The target is an NAD-binding protein from Actinomycetes, or possibly one domain of it.

Target sequence: MLAAGPEELRERVAPVFAAVGSRTLWVSERPGDGHRLKLTANAWILSITAAAAQSVALADRLGLDPRLFLKAIAGAPADSAYAQLKGRNMIEGVFEPAFALGGAVKDAELILDTVRGAGLDERLIRAVHDQFRSAARAGHAEEDMAAVIRATRGEGSRTARSGLP

Starting minibinder sequence: GFSIPNEGDLEDGVLMLFADEEESSPFPEPFIVAELDETEIDIEIDAPTKEEAIEIARKLAEEFEKMGYPLLDEDGNEITFEEFEEELQ

This is the structural model for those sequences.
């Protein structure tokens, strides 16, 4: 749970938050900062998913078993439980939505606007957004966000360049 | 995720439960955001399933009711959790 608000309210509500069994991070005294930190975490999750797609697709195109990529990072400092989860879905072709790719496009647009307004370099988030949007335009908005790998592989745009027999 | 706006600003104990039934969470676990100010407590619950979100909302509503903070609908009227749950259907 991410919580923000005046310190005197924390003592009143802390027993309630404990009763629901979730760990609470008190972000700040400013209301709205809980949602700001959620947006920051969403930027991380979308970026991990896009990066996992890149590594899985690269391993496959180089003639490797992409499961070896997931094994190579497992338990190492470069590992991510989310990359393991989404990477397995990408390899197995399982795109039943846990989080719809269309939702990832919307989140990436909000994150991109926020990055711009904060004066940060937008190039990473713009690339992430572009890949999610490309997959959505190709008809995958109702699939899990892991379907971003379809844009990574160049599905839907390959015919003009590689249509030779 | 579930979301119900609250427009009833009372001096004490306004609980708003926020759940958007059309959006799931990108997190594999429930993700809860609470924003607190002097007049209200807004809680957004994003969970992998609607059933998980409803159960968390139920526990929150029960505990806040014990503290004297009744659940309100978007018109500012007191509502039971069962009535809130029916509105999500």
């Amino acid at each position: 749970m991410l919580a923000a608000g005046p310190e005197e309210l924390r003592e009143r509500v802390a027993p309630v938050f404990a009763a629901v069994g979730s760990r609470t991070l008190w972000v700040s005294e400013r209301p709205g900062d809980g949602h700001r930190l959620k947006l920051t975490a969403n930027a991380w999750i979308l970026s991990i998913t896009a990066a996992a797609a890149q590594s899985v697709a690269l391993a496959d195109r180089l003639g490797l078993d992409p499961r070896l990529f997931l094994k190579a990072i497992a338990g190492a400092p470069a590992d991510s439980a989310y990359a393991q989860l989404k990477g397995r879905n990408m390899i197995e072709g399982v795109f039943e939505p846990a989080f719809a790719l269309g939702g990832a496009v919307k989140d990436a647009e909000l994150i991109l606007d926020t990055v711009r307004g904060a004066g940060l370099d937008e190039r990473l988030i713009r690339a992430v957004h572009d890949q999610f949007r490309s997959a959505a335009r190709a008809g995958h908005a109702e699939e899990d966000m892991a379907a971003v790998i379809r844009a990574t592989r160049g599905e839907g745009s390959r015919t003009a360049r590689s249509g030779l027999p | 995720g579930f979301s119900i706006p609250n427009e009833g600003d009372l001096e004490d104990g306004v609980l708003m439960l926020f759940a958007d039934e059309e959006e799931s969470s990108p997190f594999p676990e429930p993700f809860i955001v609470a924003e607190l100010d002097e007049t209200e407590i807004d809680i957004e619950i994003d969970a992998p399933t609607k059933e998980e979100a409803i159960e968390i909302a139920r526990k929150l509503a029960e505990e806040f009711e014990k503290m004297g903070y009744p659940l309100l609908d978007e018109d500012g009227n007191e509502i039971t959790f069962e009535e809130f749950e029916e509105e999500l259907q």

All structures and binding effects described here are computed predictions, not experimental findings.

If the binder swaps Phe27→Tyr and Glu35→Asp go ahead, the starting design is predicted to remain the better binder, so it stays the current lead. Its loop residue Phe27 rests against target Ile45. Glu35, in its third strand, hydrogen-bonds to target His35 and to the backbone of target Gly32, Gly34 and His35. Both swaps are chemically modest, but the variant cannot be placed reliably, leaving the loss unexplained.

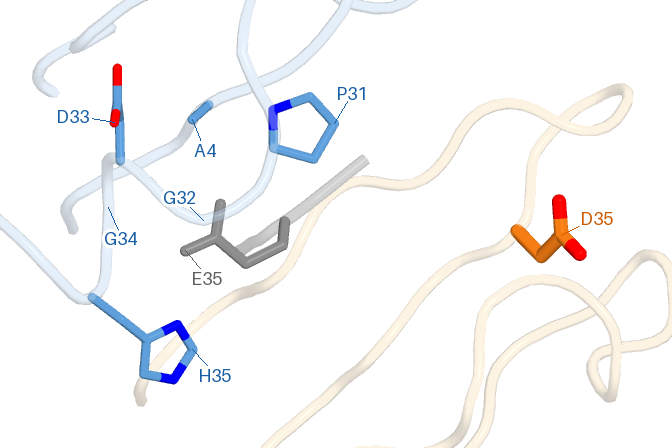
Glu35→Asp, laid onto the earlier pose near target Gly32, Gly34 and His35, with the old side chain gray, the new one orange and target residues blue. The close-ups each come from a single predicted structure, whose polar contacts are dashed; a bond that most other predictions lack is treated as absent in the text.

Carrying Phe27→Leu and Glu35→Lys, the binder is predicted to interact more weakly than the current lead, and its position is uncertain. Leucine offers target Ile45 less surface than the ring did. Lysine reverses the charge at position 35 and cannot accept hydrogen bonds from backbone amides, which may matter beside the target's glycine-rich turn.

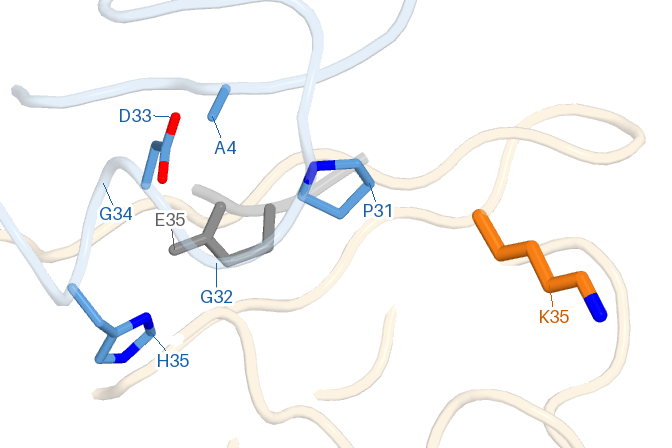
Glu35→Lys, laid onto the earlier pose near target Gly32, Gly34 and His35.

The complex with the Phe27→Leu, Val33→Pro variant is predicted to be far less tight than that of the current lead, with no dependable placement. Binder Val33 lies against target Gly34, His35 and Lys38, midway along a strand that pairs with the target's first strand. Proline lacks an amide hydrogen and could distort that strand, although the leucine may also contribute.

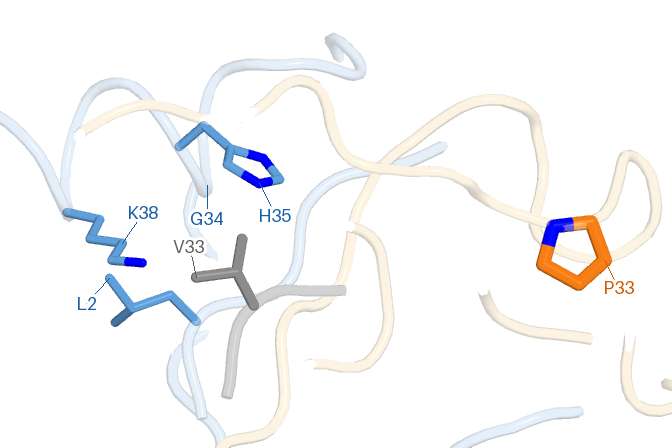
Val33→Pro, laid onto the earlier pose near target Leu2, Gly34, His35 and Lys38.

With Phe27→Tyr and Glu35→Ser, the current lead is expected to be roughly matched as a binder, and it stays. Tyr27 keeps the contact with target Ile45 and adds a hydrogen bond to target Asn42. Ser35 still bonds to the backbone of target Gly32 but loses the glutamate's other contacts. A gain at one site may offset a loss at the other.

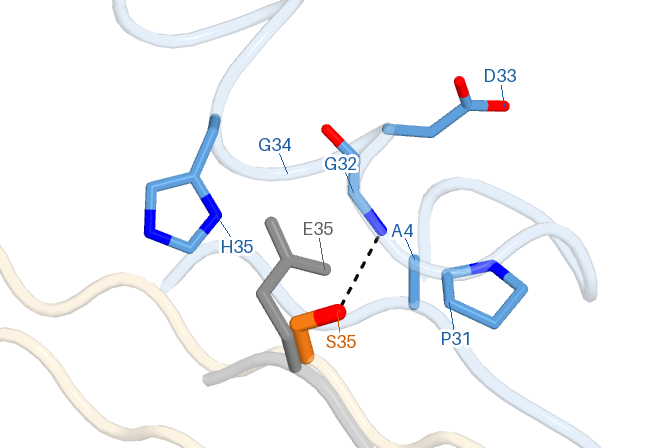
Glu35→Ser near target Gly32, Gly34 and His35.

Carrying Ile41→Val and Met67→Tyr, the binder forms a predicted interaction about equal to that of the current lead. Position 41, in the binder's fourth strand, only grazes target Val13 before the swap, and Val13 and Phe17 after it. In the binder's helix, Met67 lies against target Arg12 and Val16, while tyrosine keeps only Val16. Both sites seem to allow some latitude.

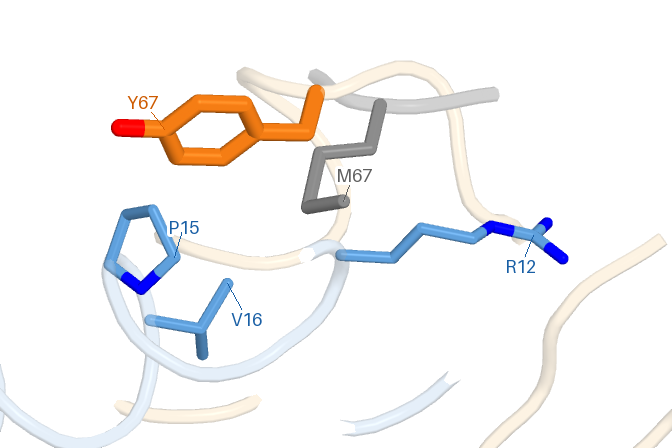
Met67→Tyr near target Arg12, Pro15 and Val16.

The Ile32→Trp, Val33→Ser variant is modelled as binding less tightly than the current lead, and its arrangement on the target is unresolved. Binder Ile32 contacts target Met1 and pairs through its backbone with target Leu2. Isoleucine and valine both favor strands, so a bulky ring followed by a small polar residue may loosen this pairing, as well as removing the valine's nonpolar contacts.

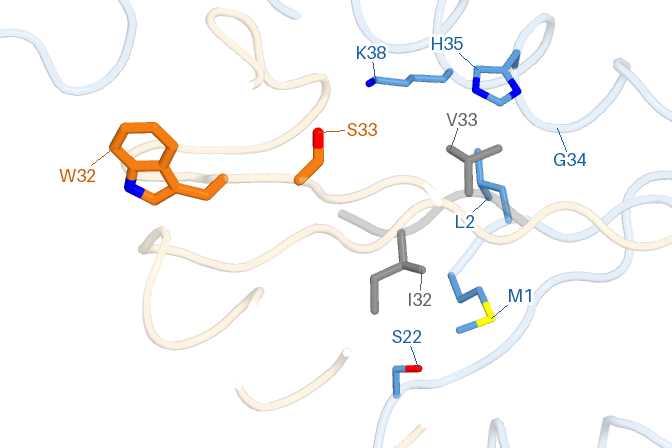
Ile32→Trp and Val33→Ser, laid onto the earlier pose near target Met1, Leu2, His35 and Lys38.

If Glu38→Lys and Glu63→Lys go ahead, the current lead is predicted to be about equalled. Binder position 38, in a loop, merely brushes target Leu9 with either residue. In the helix, Glu63 meets target Val16 and Ala19, and lysine retains Val16. These partners are nonpolar, which probably explains why reversing both charges matters so little.

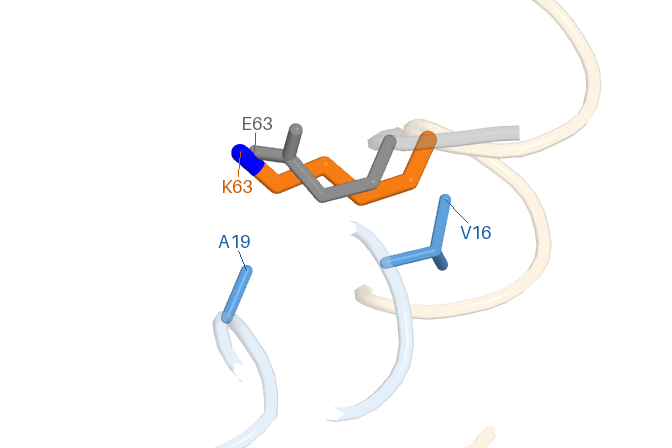
Glu63→Lys near target Val16 and Ala19.

Carrying Glu35→Ala and Asp46→Leu, the binder has a weaker computed interaction than the current lead and cannot be positioned with confidence. Alanine has no side-chain group to bond to the target's turn. Leucine cannot replace the salt bridge from Asp46, in the binder's fourth strand, to target Lys38. Either polar loss could be responsible.

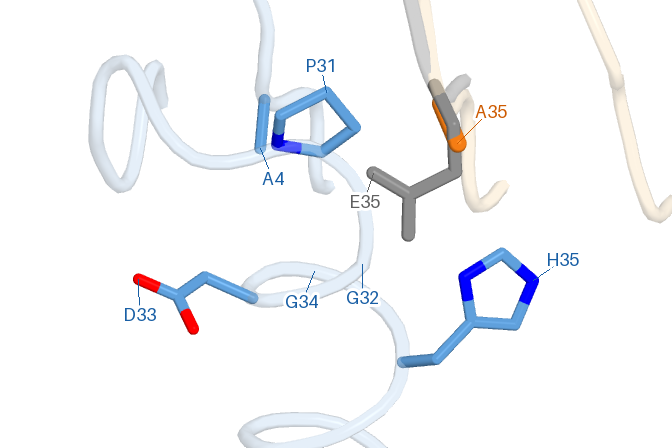
Glu35→Ala near target Gly32, Gly34 and His35.

The complex with the Ile32→Ser, Glu35→Val variant is expected to be less tight than that of the current lead, and its geometry is unclear. Serine offers little to target Met1 compared with isoleucine. Valine suits a strand but cannot reproduce the glutamate's hydrogen bonds, so both swaps plausibly cost something.

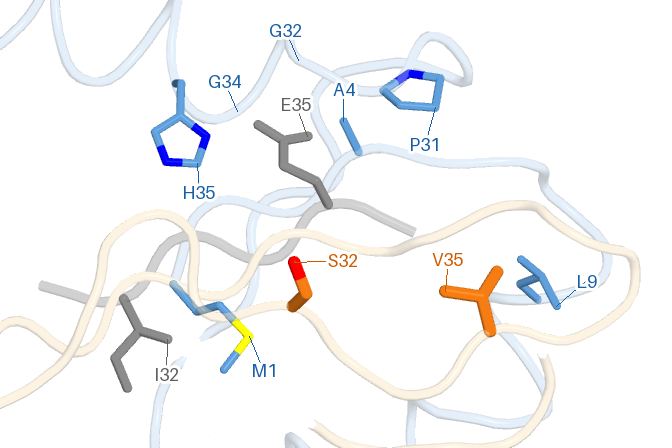
Ile32→Ser and Glu35→Val, laid onto the earlier pose near target Met1, Gly32, Gly34 and His35.

Should Ala34→Gly and Glu35→Leu go ahead, the current lead remains the better predicted binder, and the variant lacks a credible placement. Binder Ala34 forms backbone hydrogen bonds with target Leu2 and Ala4 and sits against target Ala3 and Phe17. Glycine removes its methyl group and may make the strand too flexible, while leucine again leaves position 35 without a polar side chain.

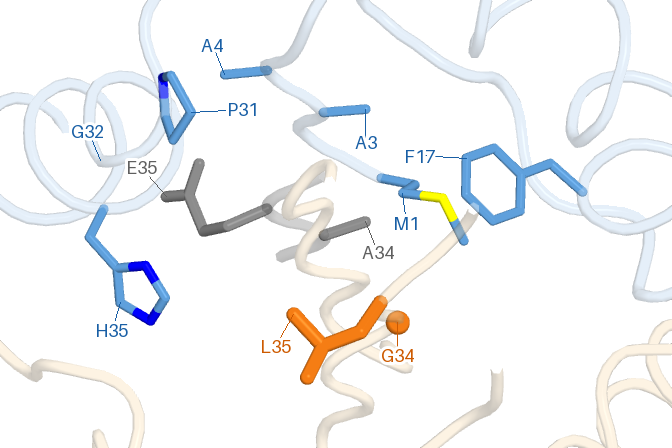
Ala34→Gly and Glu35→Leu, laid onto the earlier pose near target Ala3, Phe17, Gly32 and His35.

Carrying Phe27→Tyr and Glu38→Pro, the binder forms a stronger predicted interaction, and this variant becomes the current lead. Tyr27 again adds a hydrogen bond to target Asn42 while keeping its ring against target Ile45. Pro38 only skims target Leu9, as the glutamate did, but it may stiffen its loop, and nearby binder Leu36 gains contact with target Gly5. The trial does not separate the two contributions.

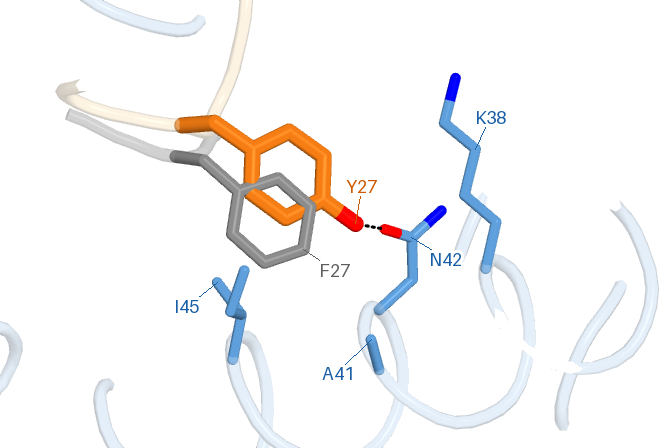
Phe27→Tyr near target Lys38, Ala41, Asn42 and Ile45.

The Pro26→Ile, Ala34→Tyr variant is predicted to bind far less tightly than the current lead, with no trustworthy position on the target. Binder Pro26 lies against target Phe99 and hydrogen-bonds through its backbone to target Tyr82, and isoleucine may relax the loop shape that permits this. Tyrosine is probably too large for the space Ala34 occupies beside target Ala3 and Phe17.

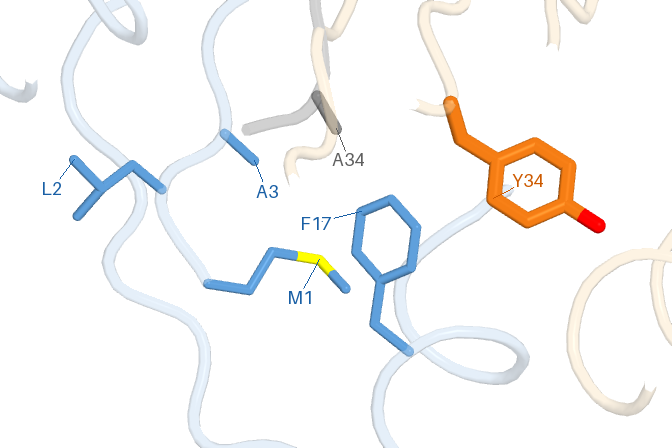
Ala34→Tyr, laid onto the earlier pose near target Leu2, Ala3 and Phe17.

If Ile43→Gln and Phe64→Tyr go ahead, the current lead is expected to be much the better binder, and the variant's binding mode is in doubt. Ile43, in the binder's fourth strand, lightly touches target Phe17, while Phe64, in its helix, lies against target Val13, Val16 and Phe17. Both swaps bring polar groups to a hydrophobic patch, where burial without hydrogen-bond partners would be costly.

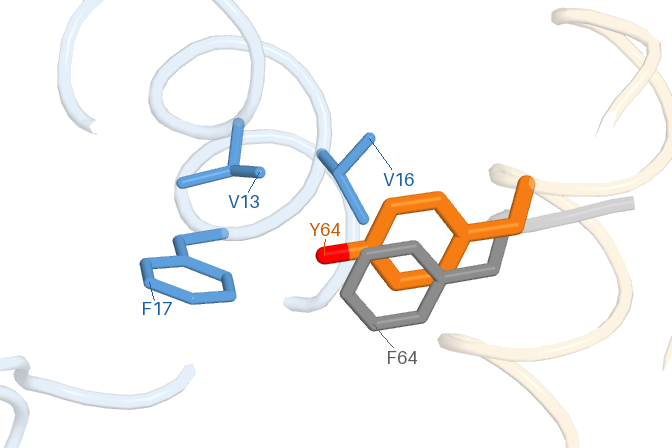
Phe64→Tyr near target Val13, Val16 and Phe17.

Carrying Asn6→Leu and Glu35→Asp, the binder is predicted to interact more strongly, and it takes over as the current lead. Position 6, in its first strand, has no lasting target contact before or after. Asp35 keeps the glutamate's hydrogen bonds and adds one to the backbone of target Asp33, suggesting that the shorter acid fits the turn well. Binder Gly1 and Leu10 gain backbone hydrogen bonds with target Ala98 and Arg12, respectively, while binder Glu44 loses its bond to target His35. Asp35 also appeared in the unsuccessful first trial, so any benefit seems to depend on the surrounding sequence.

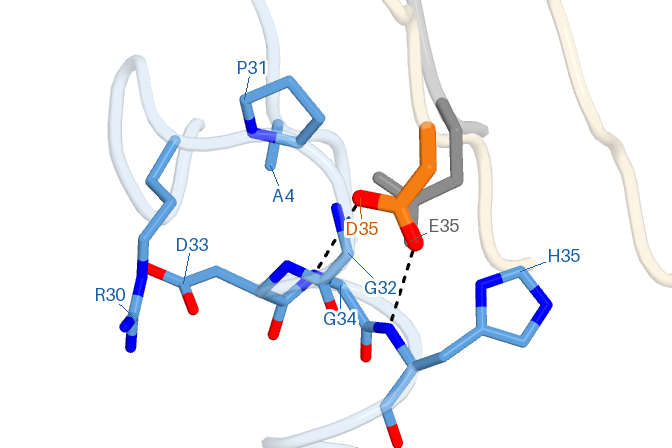
Glu35→Asp near target Gly32, Asp33, Gly34 and His35.

The complex with the Phe31→Ser, Glu63→Gln variant is computed to be far less tight than that of the current lead. Phe31, in the binder's third strand, spans target Leu2 and Lys38, whereas serine holds no steady contact. Gln63 meets target Val16 and Ala19 just as the glutamate does. The missing ring is therefore the likelier cause, and new contacts elsewhere, such as binder Val33 with target Leu2, do not compensate.

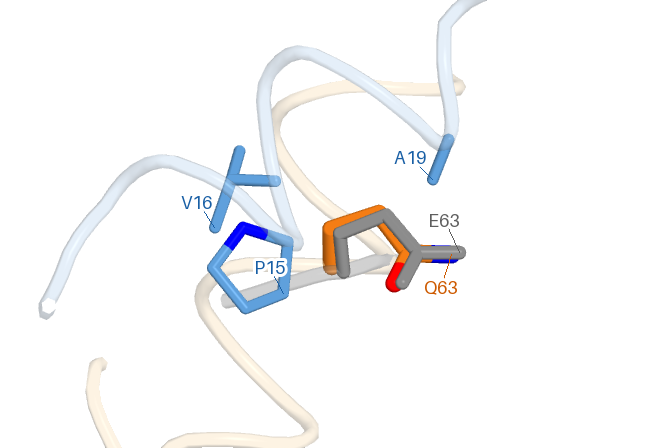
Glu63→Gln near target Pro15, Val16 and Ala19.

With Leu10→Phe and Leu60→Ala, the current lead is predicted to be outperformed by a wide margin, and both swaps are carried forward. In a binder loop, Phe10 trades a backbone hydrogen bond to target Arg12 for close contact with Arg12 and Val13. In the helix, Ala60 only grazes target Val16 and Val20, which the leucine pressed against. Binder Ile41 gains contact with target Val13, and binder Tyr69 loses its hydrogen bond to target Arg12. The ring may cover the target helix better, and the alanine may let the surfaces settle together, but neither is tested alone.

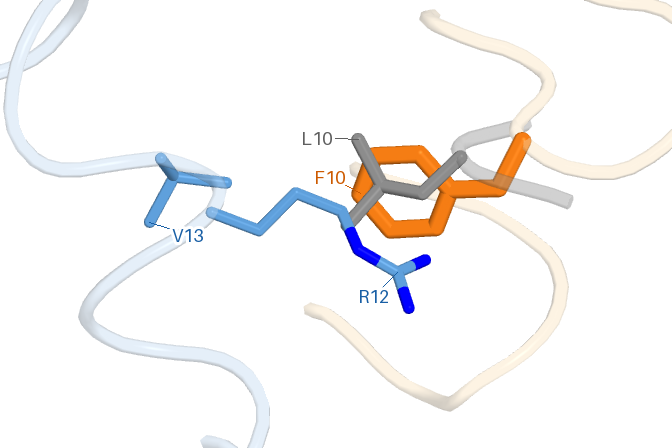
Leu10→Phe near target Arg12 and Val13.

Carrying Leu36→Phe and Glu44→Gln, the binder forms an interaction expected to roughly match that of the current lead, which stays. Phe36 keeps the backbone pairing with target Ala4 and the contacts with target Gly5, Leu9, Val13 and Trp26, and its ring also reaches Ala4, Pro6 and Phe17. Neutral Gln44, however, gives up a salt bridge to target Lys38, and binder Phe10 loses contact with target Val13. The gains and losses may cancel.

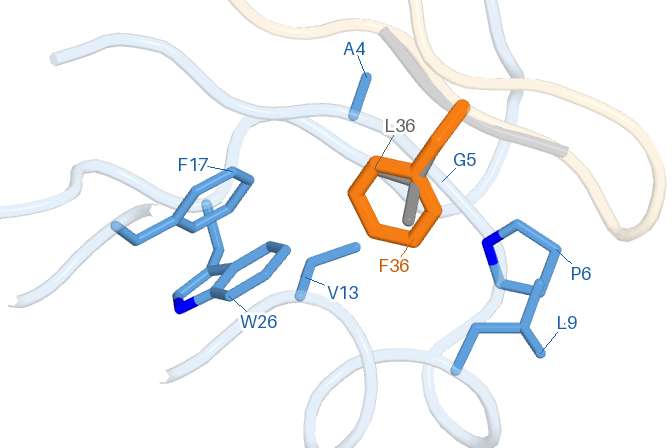
Leu36→Phe near target Pro6, Leu9, Val13, Phe17 and Trp26.

The Asp42→Ser, Glu63→Gln variant is predicted to bind about as tightly as the current lead, and is not adopted. Either residue at binder position 42 makes only glancing contact with target His35. Gln63 preserves the contacts with target Pro15, Val16 and Ala19, although binder Lys59 loses Ala19. This tolerance of glutamine supports the inference that Phe31→Ser caused the earlier large drop.

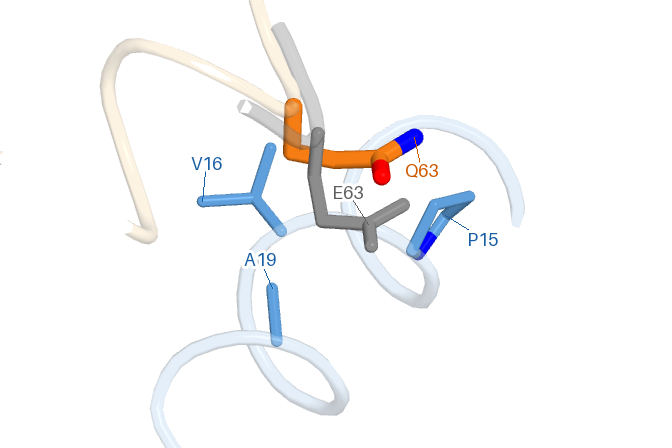
Glu63→Gln near target Pro15, Val16 and Ala19.

The best design overall carries Asn6→Leu, Leu10→Phe, Phe27→Tyr, Glu35→Asp, Glu38→Pro and Leu60→Ala. It is predicted to bind far better than the starting design, with a confidently modelled interface.

Final sequence: GFSIPLEGDFEDGVLMLFADEEESSPYPEPFIVADLDPTEIDIEIDAPTKEEAIEIARKAAEEFEKMGYPLLDEDGNEITFEEFEEELQ

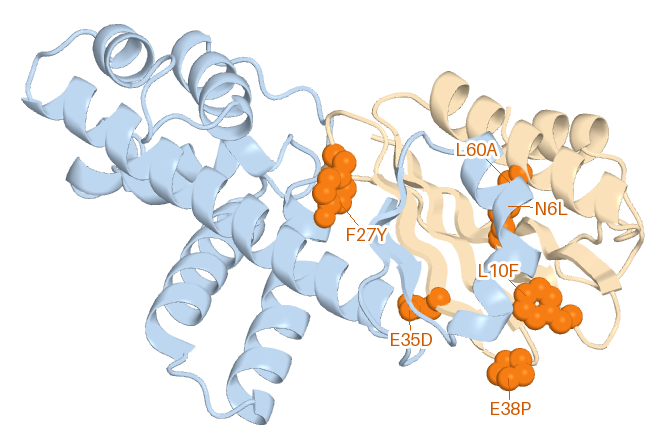
The whole final complex, with the target pale blue, the binder pale orange and side chains that differ from the start as orange spheres.

The predictions favor a binder whose third strand pairs with target Leu2 and Ala4. Along it, they favor an aromatic ring at position 31, branched nonpolar residues at 32 and 33, alanine at 34, and leucine or phenylalanine at 36. Position 35 suits a hydrogen-bond acceptor facing target Gly32 to His35, with aspartate in the best design. Acids at binder 44 and 46 complement target Lys38, while binder Pro26 and Tyr27 engage target Tyr82, Phe99, Asn42 and Ile45. The target helix bearing Val13, Val16 and Phe17 appears to want hydrophobic cover, supplied by phenylalanines at binder 10 and 64, alongside a small residue at 60. Binder positions 42, 63 and 67 seem more permissive.

Because every swap was tested with a partner, the cautions are also inferences. The predictions disfavor serine at binder 31, proline or glycine within the paired strand, a large ring at 34, lysine or a nonpolar residue at 35, and polar groups at 43 and 64 facing the target's hydrophobic patch.